# Nanobody variants against a DUF4399 domain-containing protein

The target is a DUF4399 domain-containing protein from Pseudomonadota.

Target sequence: MFSRMNKLFIAMLWLALYAPQINAGTPAPDGVMLYIISPANGEQVNSPVTVRFGLKGMGVAPAGIEREKTGHHHLLIDVEAMPAMDKPLPSDENHRHFGGGQTEVTLDLAKGSHTLQLVLGDKDHIPFDPPILSEKITITVK

Starting nanobody, numbered sequentially along the chain: EVQLLESGGGEVQPGGSLRLSCAASGFTLSDYWMHWYRQAPGKQREWVSTITRDGSTYYASSVKGRFTISRDNAKNTLYLQMSSLRAEDTAVYYCAKNLGPSPGVGASKYWGQGTLVTVKP

In silico complex, binder last:
């Protein structure tokens, strides 16, 4: 009797531990705005270009810090299709992580047209839910 | 006065399609980031899709490739074309407008009353 009840209890507990988890992103607070301070949309610039990051309604914190209403900037350079929003953002030449809480970067960009856009990442480099995005801007490097 | 009136919800078989509409009044729709959200019974409201002022579109991973957000500026109307519908898409769908012209999906919003979509199991 006791061993059969223990097996059923363990099985029910085991099933609860393996219940599917919908991995919702970190909730975005109301009133948040993410923006590129400079350069401006449509601006003609020289390389190297200094891009300055803005955030209203949240604090900037390094990656890995667990604190409500904080995040860090990610910069998308010449990215046409937004990456998956339910996993960590890519890290490469076109997807720059600022996990130290940096608020600007100086880039060497080729002559011609470039697009820039910010995405705010949570402590695990995952976009918020809903995602916190800036406008996509276009600049021309002379 | 801002108004958002959703329509086009209904019952559909799995794999079916529906087109949702959101008729906007009291503002020019293309001056704002516009969104679709949904809320399934017993769950939190979740973001589905966004169209920005310049017409760029963004989608939640769960709907990307199956849903298309669009707008008709002449009719001041937002759309969500839904295809390959699944049981998990069953929800009340809400049209949402950012309160100001400022960008951002996470900004505070004005909400419609919603339209029910039921995908039969």
């Amino acid at each position: 009797m006791f061993s059969r009840m223990n097996k059923l209890f363990i099985a029910m507990l085991w099933l609860a531990l393996y219940a599917p988890q919908i991995n919702a992103g970190t909730p975005a607070p109301d009133g948040v705005m993410l923006y590129i301070i400079s350069p401006a949309n449509g601006e003609q610039v020289n390389s190297p270009v200094t891009v300055r990051f803005g955030l209203k309604g949240m604090g900037v914190a390094p990656a890995g810090i667990e604190r409500e209403k904080t995040g860090h900037h990610h910069l998308l350079i010449d990215v046409e299709a937004m990456p998956a929003m339910d996993k960590p953002l890519p890290s490469d030449e076109n997807h720059r992580h600022f996990g130290g809480g940096q608020t600007e970067v100086t880039l060497d960009l080729a002559k011609g047209s470039h697009t820039l856009q910010l995405v705010l990442g949570d402590k695990d480099h995952i976009p918020f839910d809903p995602p916190i995005l800036s406008e996509k801007i276009t600049i021309t490097v002379k | 006065e801002v108004q958002l009136l959703e329509s086009g919800g209904g019952e559909v078989q799995p794999g079916g399609s529906l087109r949702l509409s959101c008729a906007a009044s009291g503002f020019t729709l293309s001056d704002y980031w516009m969104h679709w959200y949904r809320q399934a019974p017993g769950k939190q409201r979740e973001w589905v899709s966004t169209i920005t002022r310049d017409g760029s579109t963004y989608y939640a991973s769960s709907v990307k490739g199956r849903f298309t957000i669009s707008r008709d500026n002449a009719k001041n109307t937002l759309y969500l074309q839904m295809s390959s519908l699944r049981a998990e898409d069953t929800a009340v769908y809400y049209c949402a407008k950012n309160l100001g012209p400022s960008p951002g999906v996470g900004a505070s919003k004005y909400w419609g009353q919603g339209t029910l979509v039921t995908v039969k199991p």

All structures and binding effects described here come from computation, not measurement.

1. The first mutant puts leucine in place of Val105 in the nanobody's CDR3 loop. Computed binding is essentially unchanged, so the starting design remains the parent. Valine rests on target Pro130, and the longer leucine also reaches target Pro131, but the extra nonpolar contact brings no evident benefit.

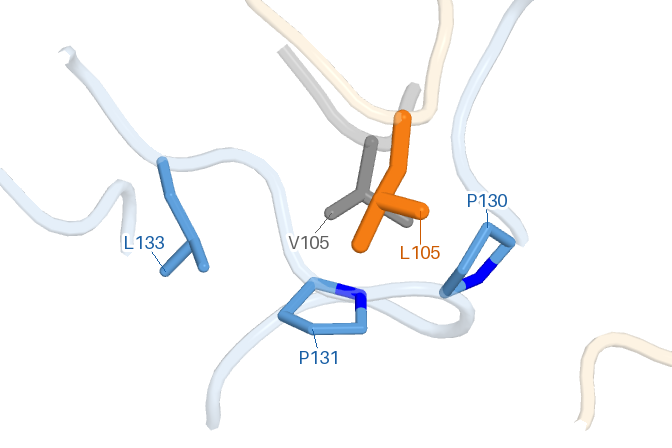
Leucine (orange) in place of Val105 (gray), with target Pro130, Pro131 and Leu133 in blue. Only one of the repeated predictions is pictured each time, with dashes for its possible hydrogen bonds; the text follows the consensus of the predictions, so the two can differ.

2. With serine in place of Asp54 in CDR2 and leucine in place of Gly106 in CDR3, predicted affinity is far lower. In the parent, Asp54 grazes target Lys136, and Gly106 skims the target's Pro29–Val32 loop. Leucine may crowd that loop, but the mutant cannot be placed reliably, and neither swap is tested alone.

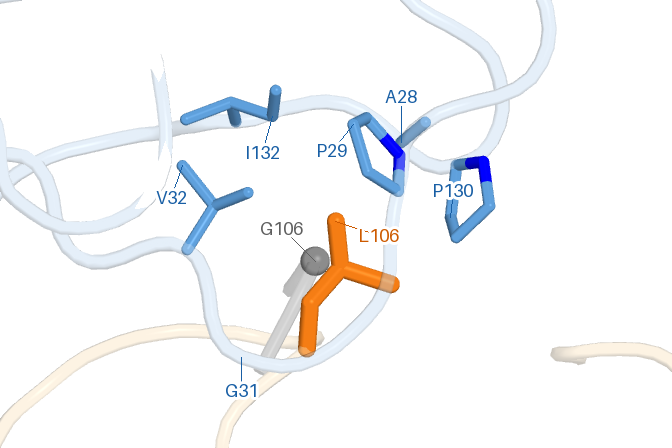
Leucine in place of Gly106, near target Pro29, Gly31 and Val32.

3. CDR3 takes glycine in place of Ser102, leucine in place of Val105, glycine in place of Ala107 and leucine in place of Ser108. Computed binding goes down, and the binding geometry becomes uncertain. Ala107 and Ser108 both brush target Gly31 in the parent, so added flexibility or greasy bulk may suit that spot poorly.

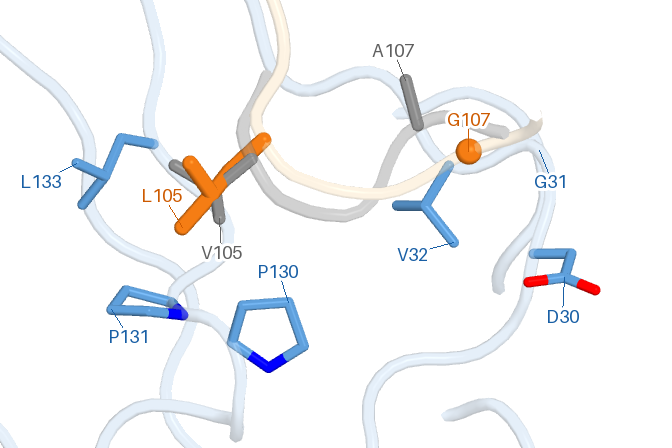
Leucine in place of Val105 and glycine in place of Ala107, near target Gly31, Val32 and Pro130.

4. This mutant has lysine in place of Asp54, asparagine in place of both Pro103 and Val105, and leucine in place of Gly106. It is a far poorer predicted binder. The parent's Pro103 lies against target Met33 and Glu135, and its Val105 against target Pro130. Polar asparagines could weaken this packing, though there is no trustworthy pose to inspect.

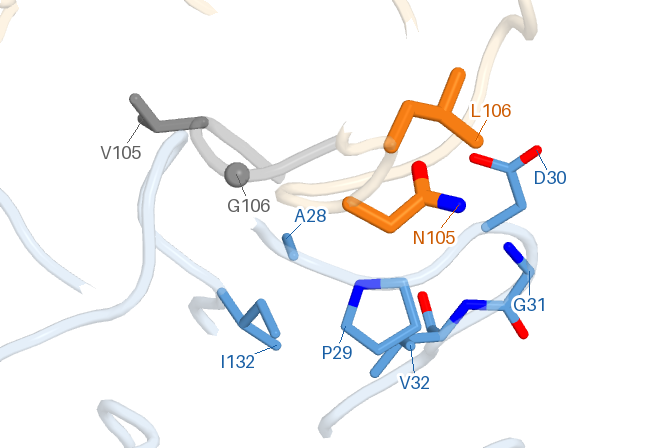
Leucine in place of Gly106 and asparagine in place of Val105 near target Ala28–Val32, with the parent overlaid on the new pose.

5. Next come serine in place of Thr52, glutamine in place of Gly100, glycine in place of Ser102 and leucine in place of Val105. Computed binding goes up sharply, and this mutant becomes the parent. Positions 52 (CDR2) and 100 (CDR3) make no lasting target contact before or after. Position 102 shifts its glancing contact from target Met33 to Glu135, while 105 moves from target Pro130 to Pro131. These small differences do not explain the gain, and no single swap can take the credit.

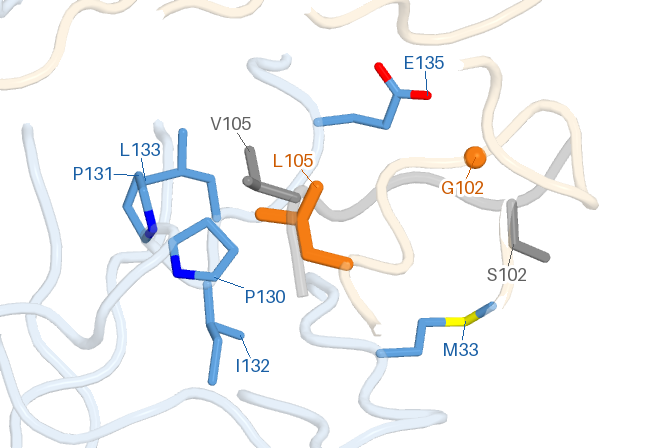
Leucine in place of Val105 and glycine in place of Ser102, near target Met33, Pro131 and Glu135.

6. Aspartate in place of Tyr58 in CDR2, with tyrosine in place of Pro101 in CDR3, is predicted to be severely damaging. No dependable pose emerges. The parent's Tyr58 packs against target Met82 and Leu133 and hydrogen-bonds to target Gln117, whereas Pro101 has no stable partner. Trading that ring for a short, charged group is therefore the likelier cause.

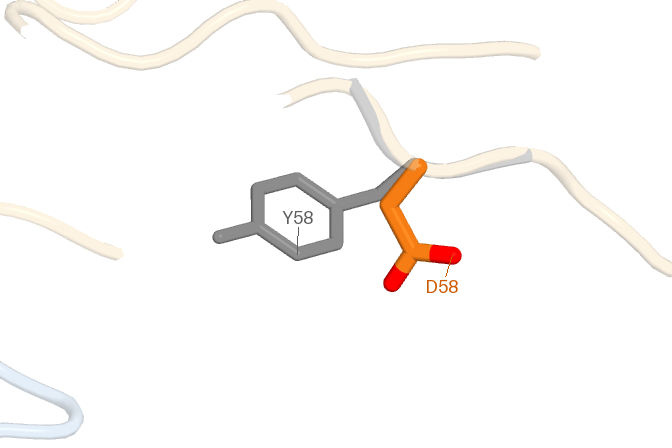
Aspartate in place of Tyr58, with the parent overlaid on the new pose.

7. Phenylalanine in place of Gly104 in CDR3 gives higher predicted affinity and is carried forward. Glycine only grazes target Val32, while the ring lies against target Gly31. Its neighbour Leu105 also moves from target Pro131 to Ile132. Because glycine leaves the backbone exposed, target Gly31 may offer a good surface for a flat ring.

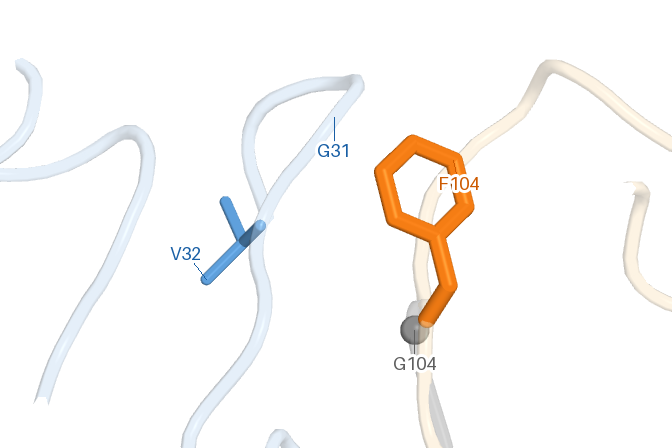
Phenylalanine in place of Gly104, beside target Gly31 and Val32.

8. With serine in place of both Gly102 and Phe104, computed binding goes down. Ser102 has no lasting contact, and Ser104 makes only faint ones. Leu105 loses its backbone hydrogen bond to target Val32 and slips from target Ile132 back to Pro131, while Pro103 leaves target Ser134. This fits the idea that the ring helps seat CDR3, although the swap at 102 may contribute.

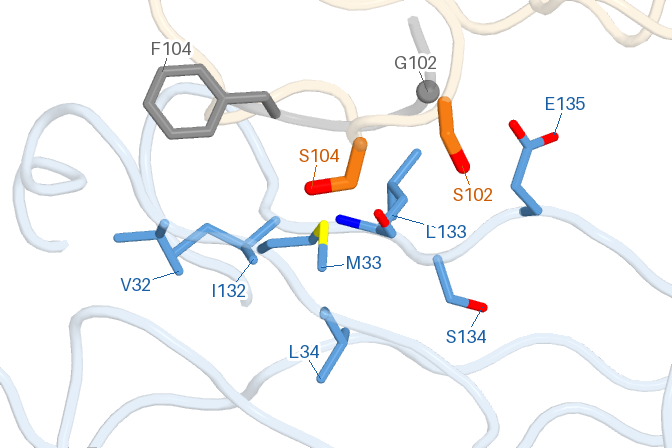
Serine in place of Phe104 and Gly102, near target Val32–Leu34 and Ile132–Glu135.

9. This mutant combines phenylalanine in place of both Trp33 and Tyr59, valine in place of Phe104 and threonine in place of Gly106. Predicted affinity is much lower. Trp33, in CDR1, covers target Leu133, Ser134 and Glu135 and hydrogen-bonds to the last. The smaller phenylalanine has no side-chain donor and keeps only the Glu135 packing. That loss may outweigh Thr106's new hydrogen bonds to the target backbone and Val104's contact with target Met33.

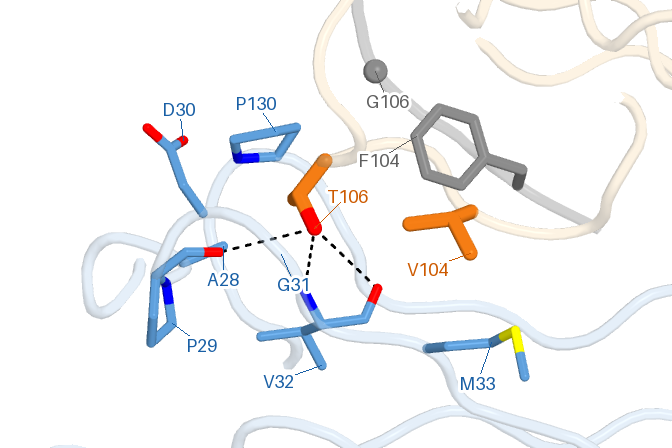
Threonine in place of Gly106 and valine in place of Phe104, along target Ala28–Met33.

10. Here the swaps are asparagine in place of Arg53, tryptophan in place of Tyr58, phenylalanine in place of Gly106 and aspartate in place of Ser108. Computed binding drops steeply, leaving the pose unresolved. Several causes are plausible. Asparagine cannot reproduce the salt bridge from CDR2's Arg53 to target Glu135, and both new rings add bulk. Aspartate also brings a like charge to where Ser108 hydrogen-bonds with target Asp30.

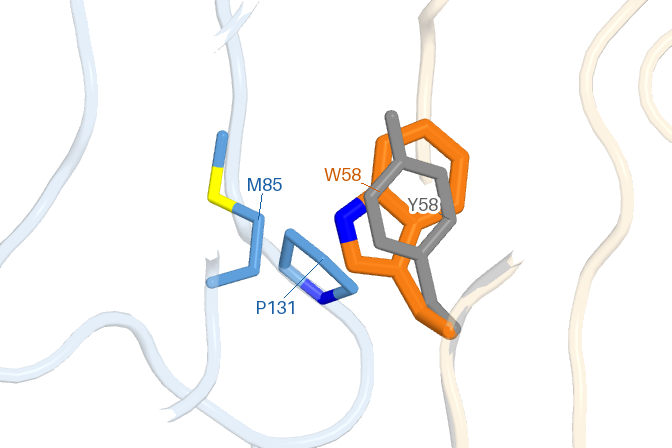
Tryptophan in place of Tyr58 near target Met85 and Pro131, with the parent overlaid on the new pose.

11. Tryptophan in place of Pro103 makes a poorer predicted binder. Proline fits against target Ser134 and Glu135, whereas tryptophan merely brushes target Val32. The larger side chain thus makes less contact, suggesting that this CDR3 position benefits from proline's compact, rigid shape.

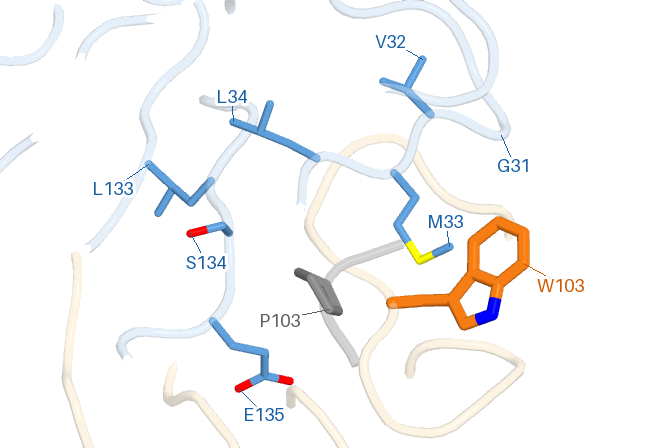
Tryptophan in place of Pro103, near target Val32, Ser134 and Glu135.

12. The next mutant carries proline in place of Trp33, lysine in place of Arg53, histidine in place of Tyr59 and glutamine in place of Leu105. The set is predicted to be highly damaging. Positions 33 and 53 both disengage, and the nanobody shifts, bringing its His35 to target Pro130 and its Tyr37 to target Asp129. Gln105 keeps leucine's contacts, so the lost hold on target Glu135 is the more plausible explanation.

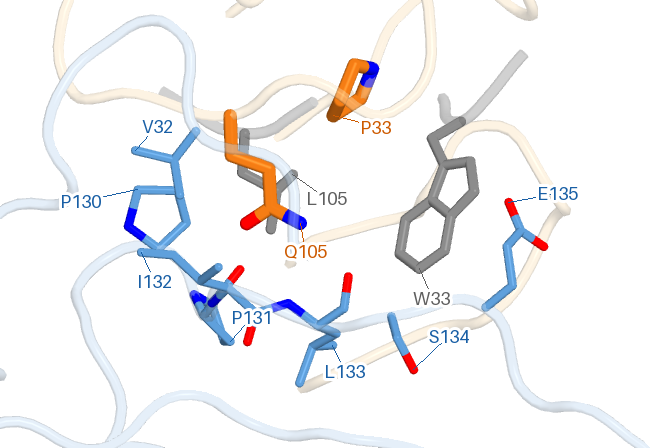
Glutamine in place of Leu105 and proline in place of Trp33, near target Val32 and Ile132–Glu135.

13. With glutamate in place of Asp54, asparagine in place of Gly102, glutamine in place of Pro103 and lysine in place of Leu105, predicted affinity is far lower. Glu54 sits close to the similarly charged target Glu135, and position 103 exchanges target Ser134 and Glu135 for Met33. Repulsion and lost packing may cost more than Lys105 gains from its new salt bridge to target Asp30.

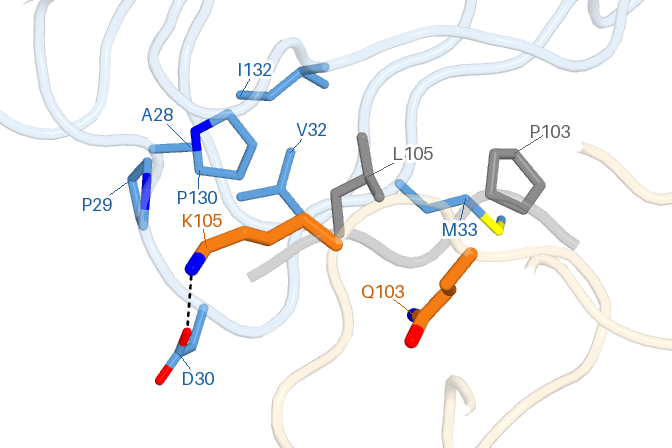
Lysine in place of Leu105 and glutamine in place of Pro103, near target Asp30, Met33 and Pro130.

14. CDR2 receives arginine in place of Ser56 and lysine in place of Tyr58. Computed binding falls a long way, and the complex cannot be modelled with confidence. Ser56 only grazes target Lys136, but arginine there could repel it. Flexible, charged lysine is also probably a poor substitute for tyrosine against target Met82 and Leu133.

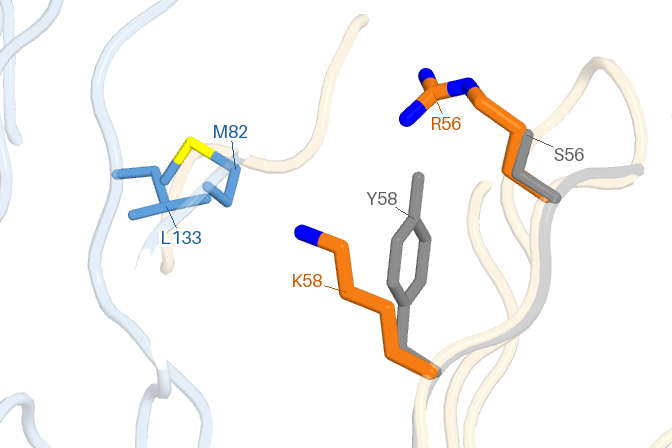
Lysine in place of Tyr58 and arginine in place of Ser56 near target Met82 and Leu133, with the parent overlaid on the new pose.

15. Valine in place of Leu105, together with asparagine in place of Ala107, is predicted to be advantageous, and both swaps pass into the parent. Val105 keeps the contacts with target Val32 and Ile132, adding a backbone hydrogen bond to target Gly31 and packing against target Pro130. Pro103 and Phe104 now meet target Met33, with the ring leaving Gly31. Position 107 retains its backbone bond to target Asp30. Valine's preference for an extended backbone may help the chains pair, but its effect is not separated from asparagine's.

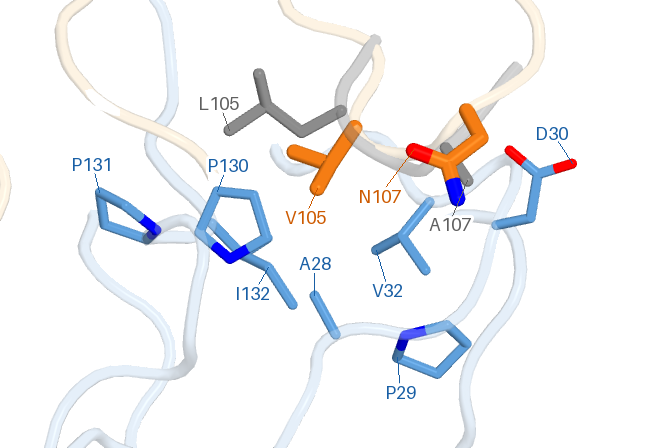
Valine in place of Leu105 and asparagine in place of Ala107, near target Asp30, Val32, Pro130 and Ile132.

16. Tyrosine in place of Gly102 lowers predicted affinity. The ring settles on target Met33, which glycine only brushes, but Pro103 loses that same partner and Ser108 loses both hydrogen bonds to target Asp30. One local contact seems to come at the expense of the wider CDR3 fit.

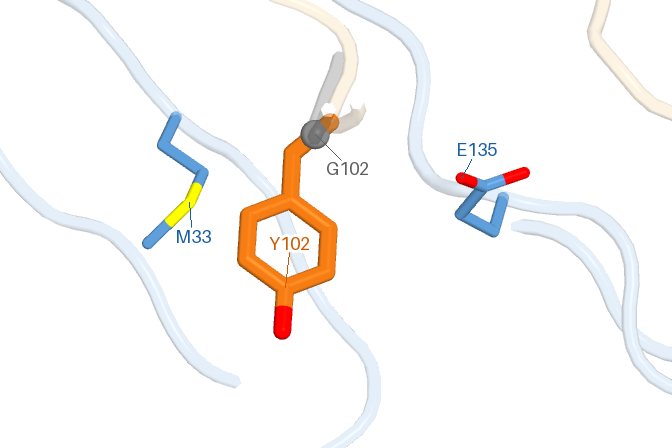
Tyrosine in place of Gly102, beside target Met33 and Glu135.

17. Valine in place of Pro103 and glutamine in place of Gly106 yield a much poorer predicted binder. Position 103 lets go of target Met33, Ser134 and Glu135. Although Gln106 reaches target Ala28 and Pro130, backbone bonds from Val105 to target Val32 and from Ser108 to target Asp30 disappear. Either swap could be unseating the loop.

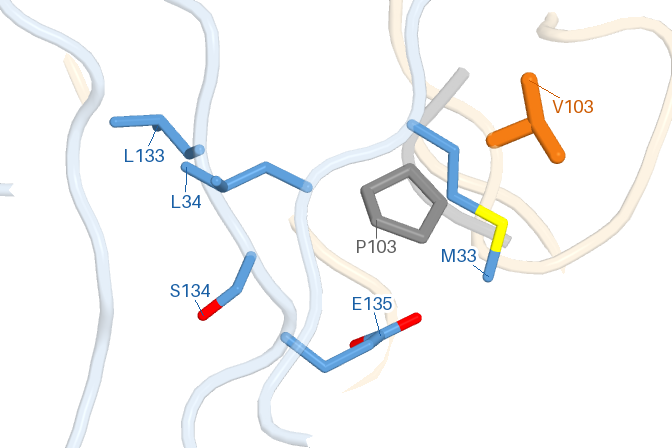
Valine in place of Pro103, near target Met33, Ser134 and Glu135.

18. With arginine in place of Trp33, computed binding goes down sharply. Tryptophan's broad contact with target Leu133–Glu135 shrinks to a hydrogen bond with the Leu133 backbone. The nanobody shifts, and framework residues Trp47 and Ser61 leave target Pro130 and Asp86, respectively. Even near a glutamate, positive charge apparently cannot replace the large aromatic surface.

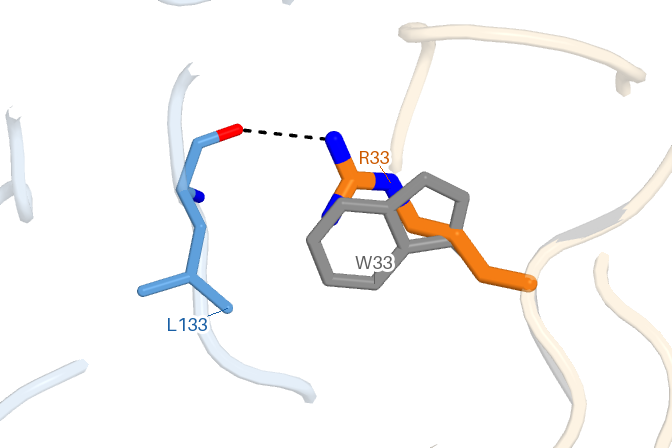
Arginine in place of Trp33 beside target Leu133, with the parent overlaid on the new pose.

The best design overall is mutant 15, a far better predicted binder than the start, with a confidently modelled interface. It differs from the start by Ser52, Gln100, Gly102, Phe104 and Asn107.

Final sequence: EVQLLESGGGEVQPGGSLRLSCAASGFTLSDYWMHWYRQAPGKQREWVSTISRDGSTYYASSVKGRFTISRDNAKNTLYLQMSSLRAEDTAVYYCAKNLQPGPFVGNSKYWGQGTLVTVKP

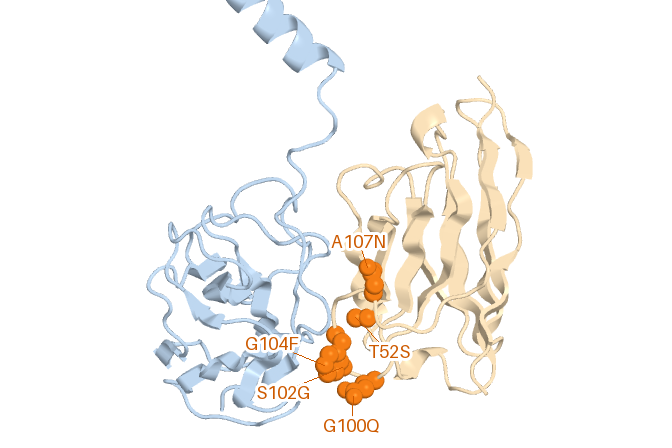
The final complex, with the target pale blue, the nanobody pale orange and side chains that differ from the start as orange spheres.

Against this target, the predictions favor a firm hold on its Leu133–Glu135 strand. Nanobody Trp33 supplies a broad ring and a hydrogen bond, Arg53 a positive charge for target Glu135, and Pro103 compact packing. Tyr58 adds an aromatic face for target Met82 and Leu133 and a hydrogen bond to target Gln117, while Trp47, never varied, covers target Pro130 and Pro131.

In CDR3, they favor a backbone that hydrogen-bonds along target Asp30–Val32, with glycine at 102, an aromatic ring at 104, a modest hydrophobic side chain at 105 and serine's hydroxyl at 108. They argue against replacing Trp33 or Pro103, or putting a large ring at 102. Replacing Arg53 or Tyr58, adding a side chain at Gly106 and bringing negative charge near target Asp30 or Glu135 also look unfavorable, though that evidence comes only from combined swaps.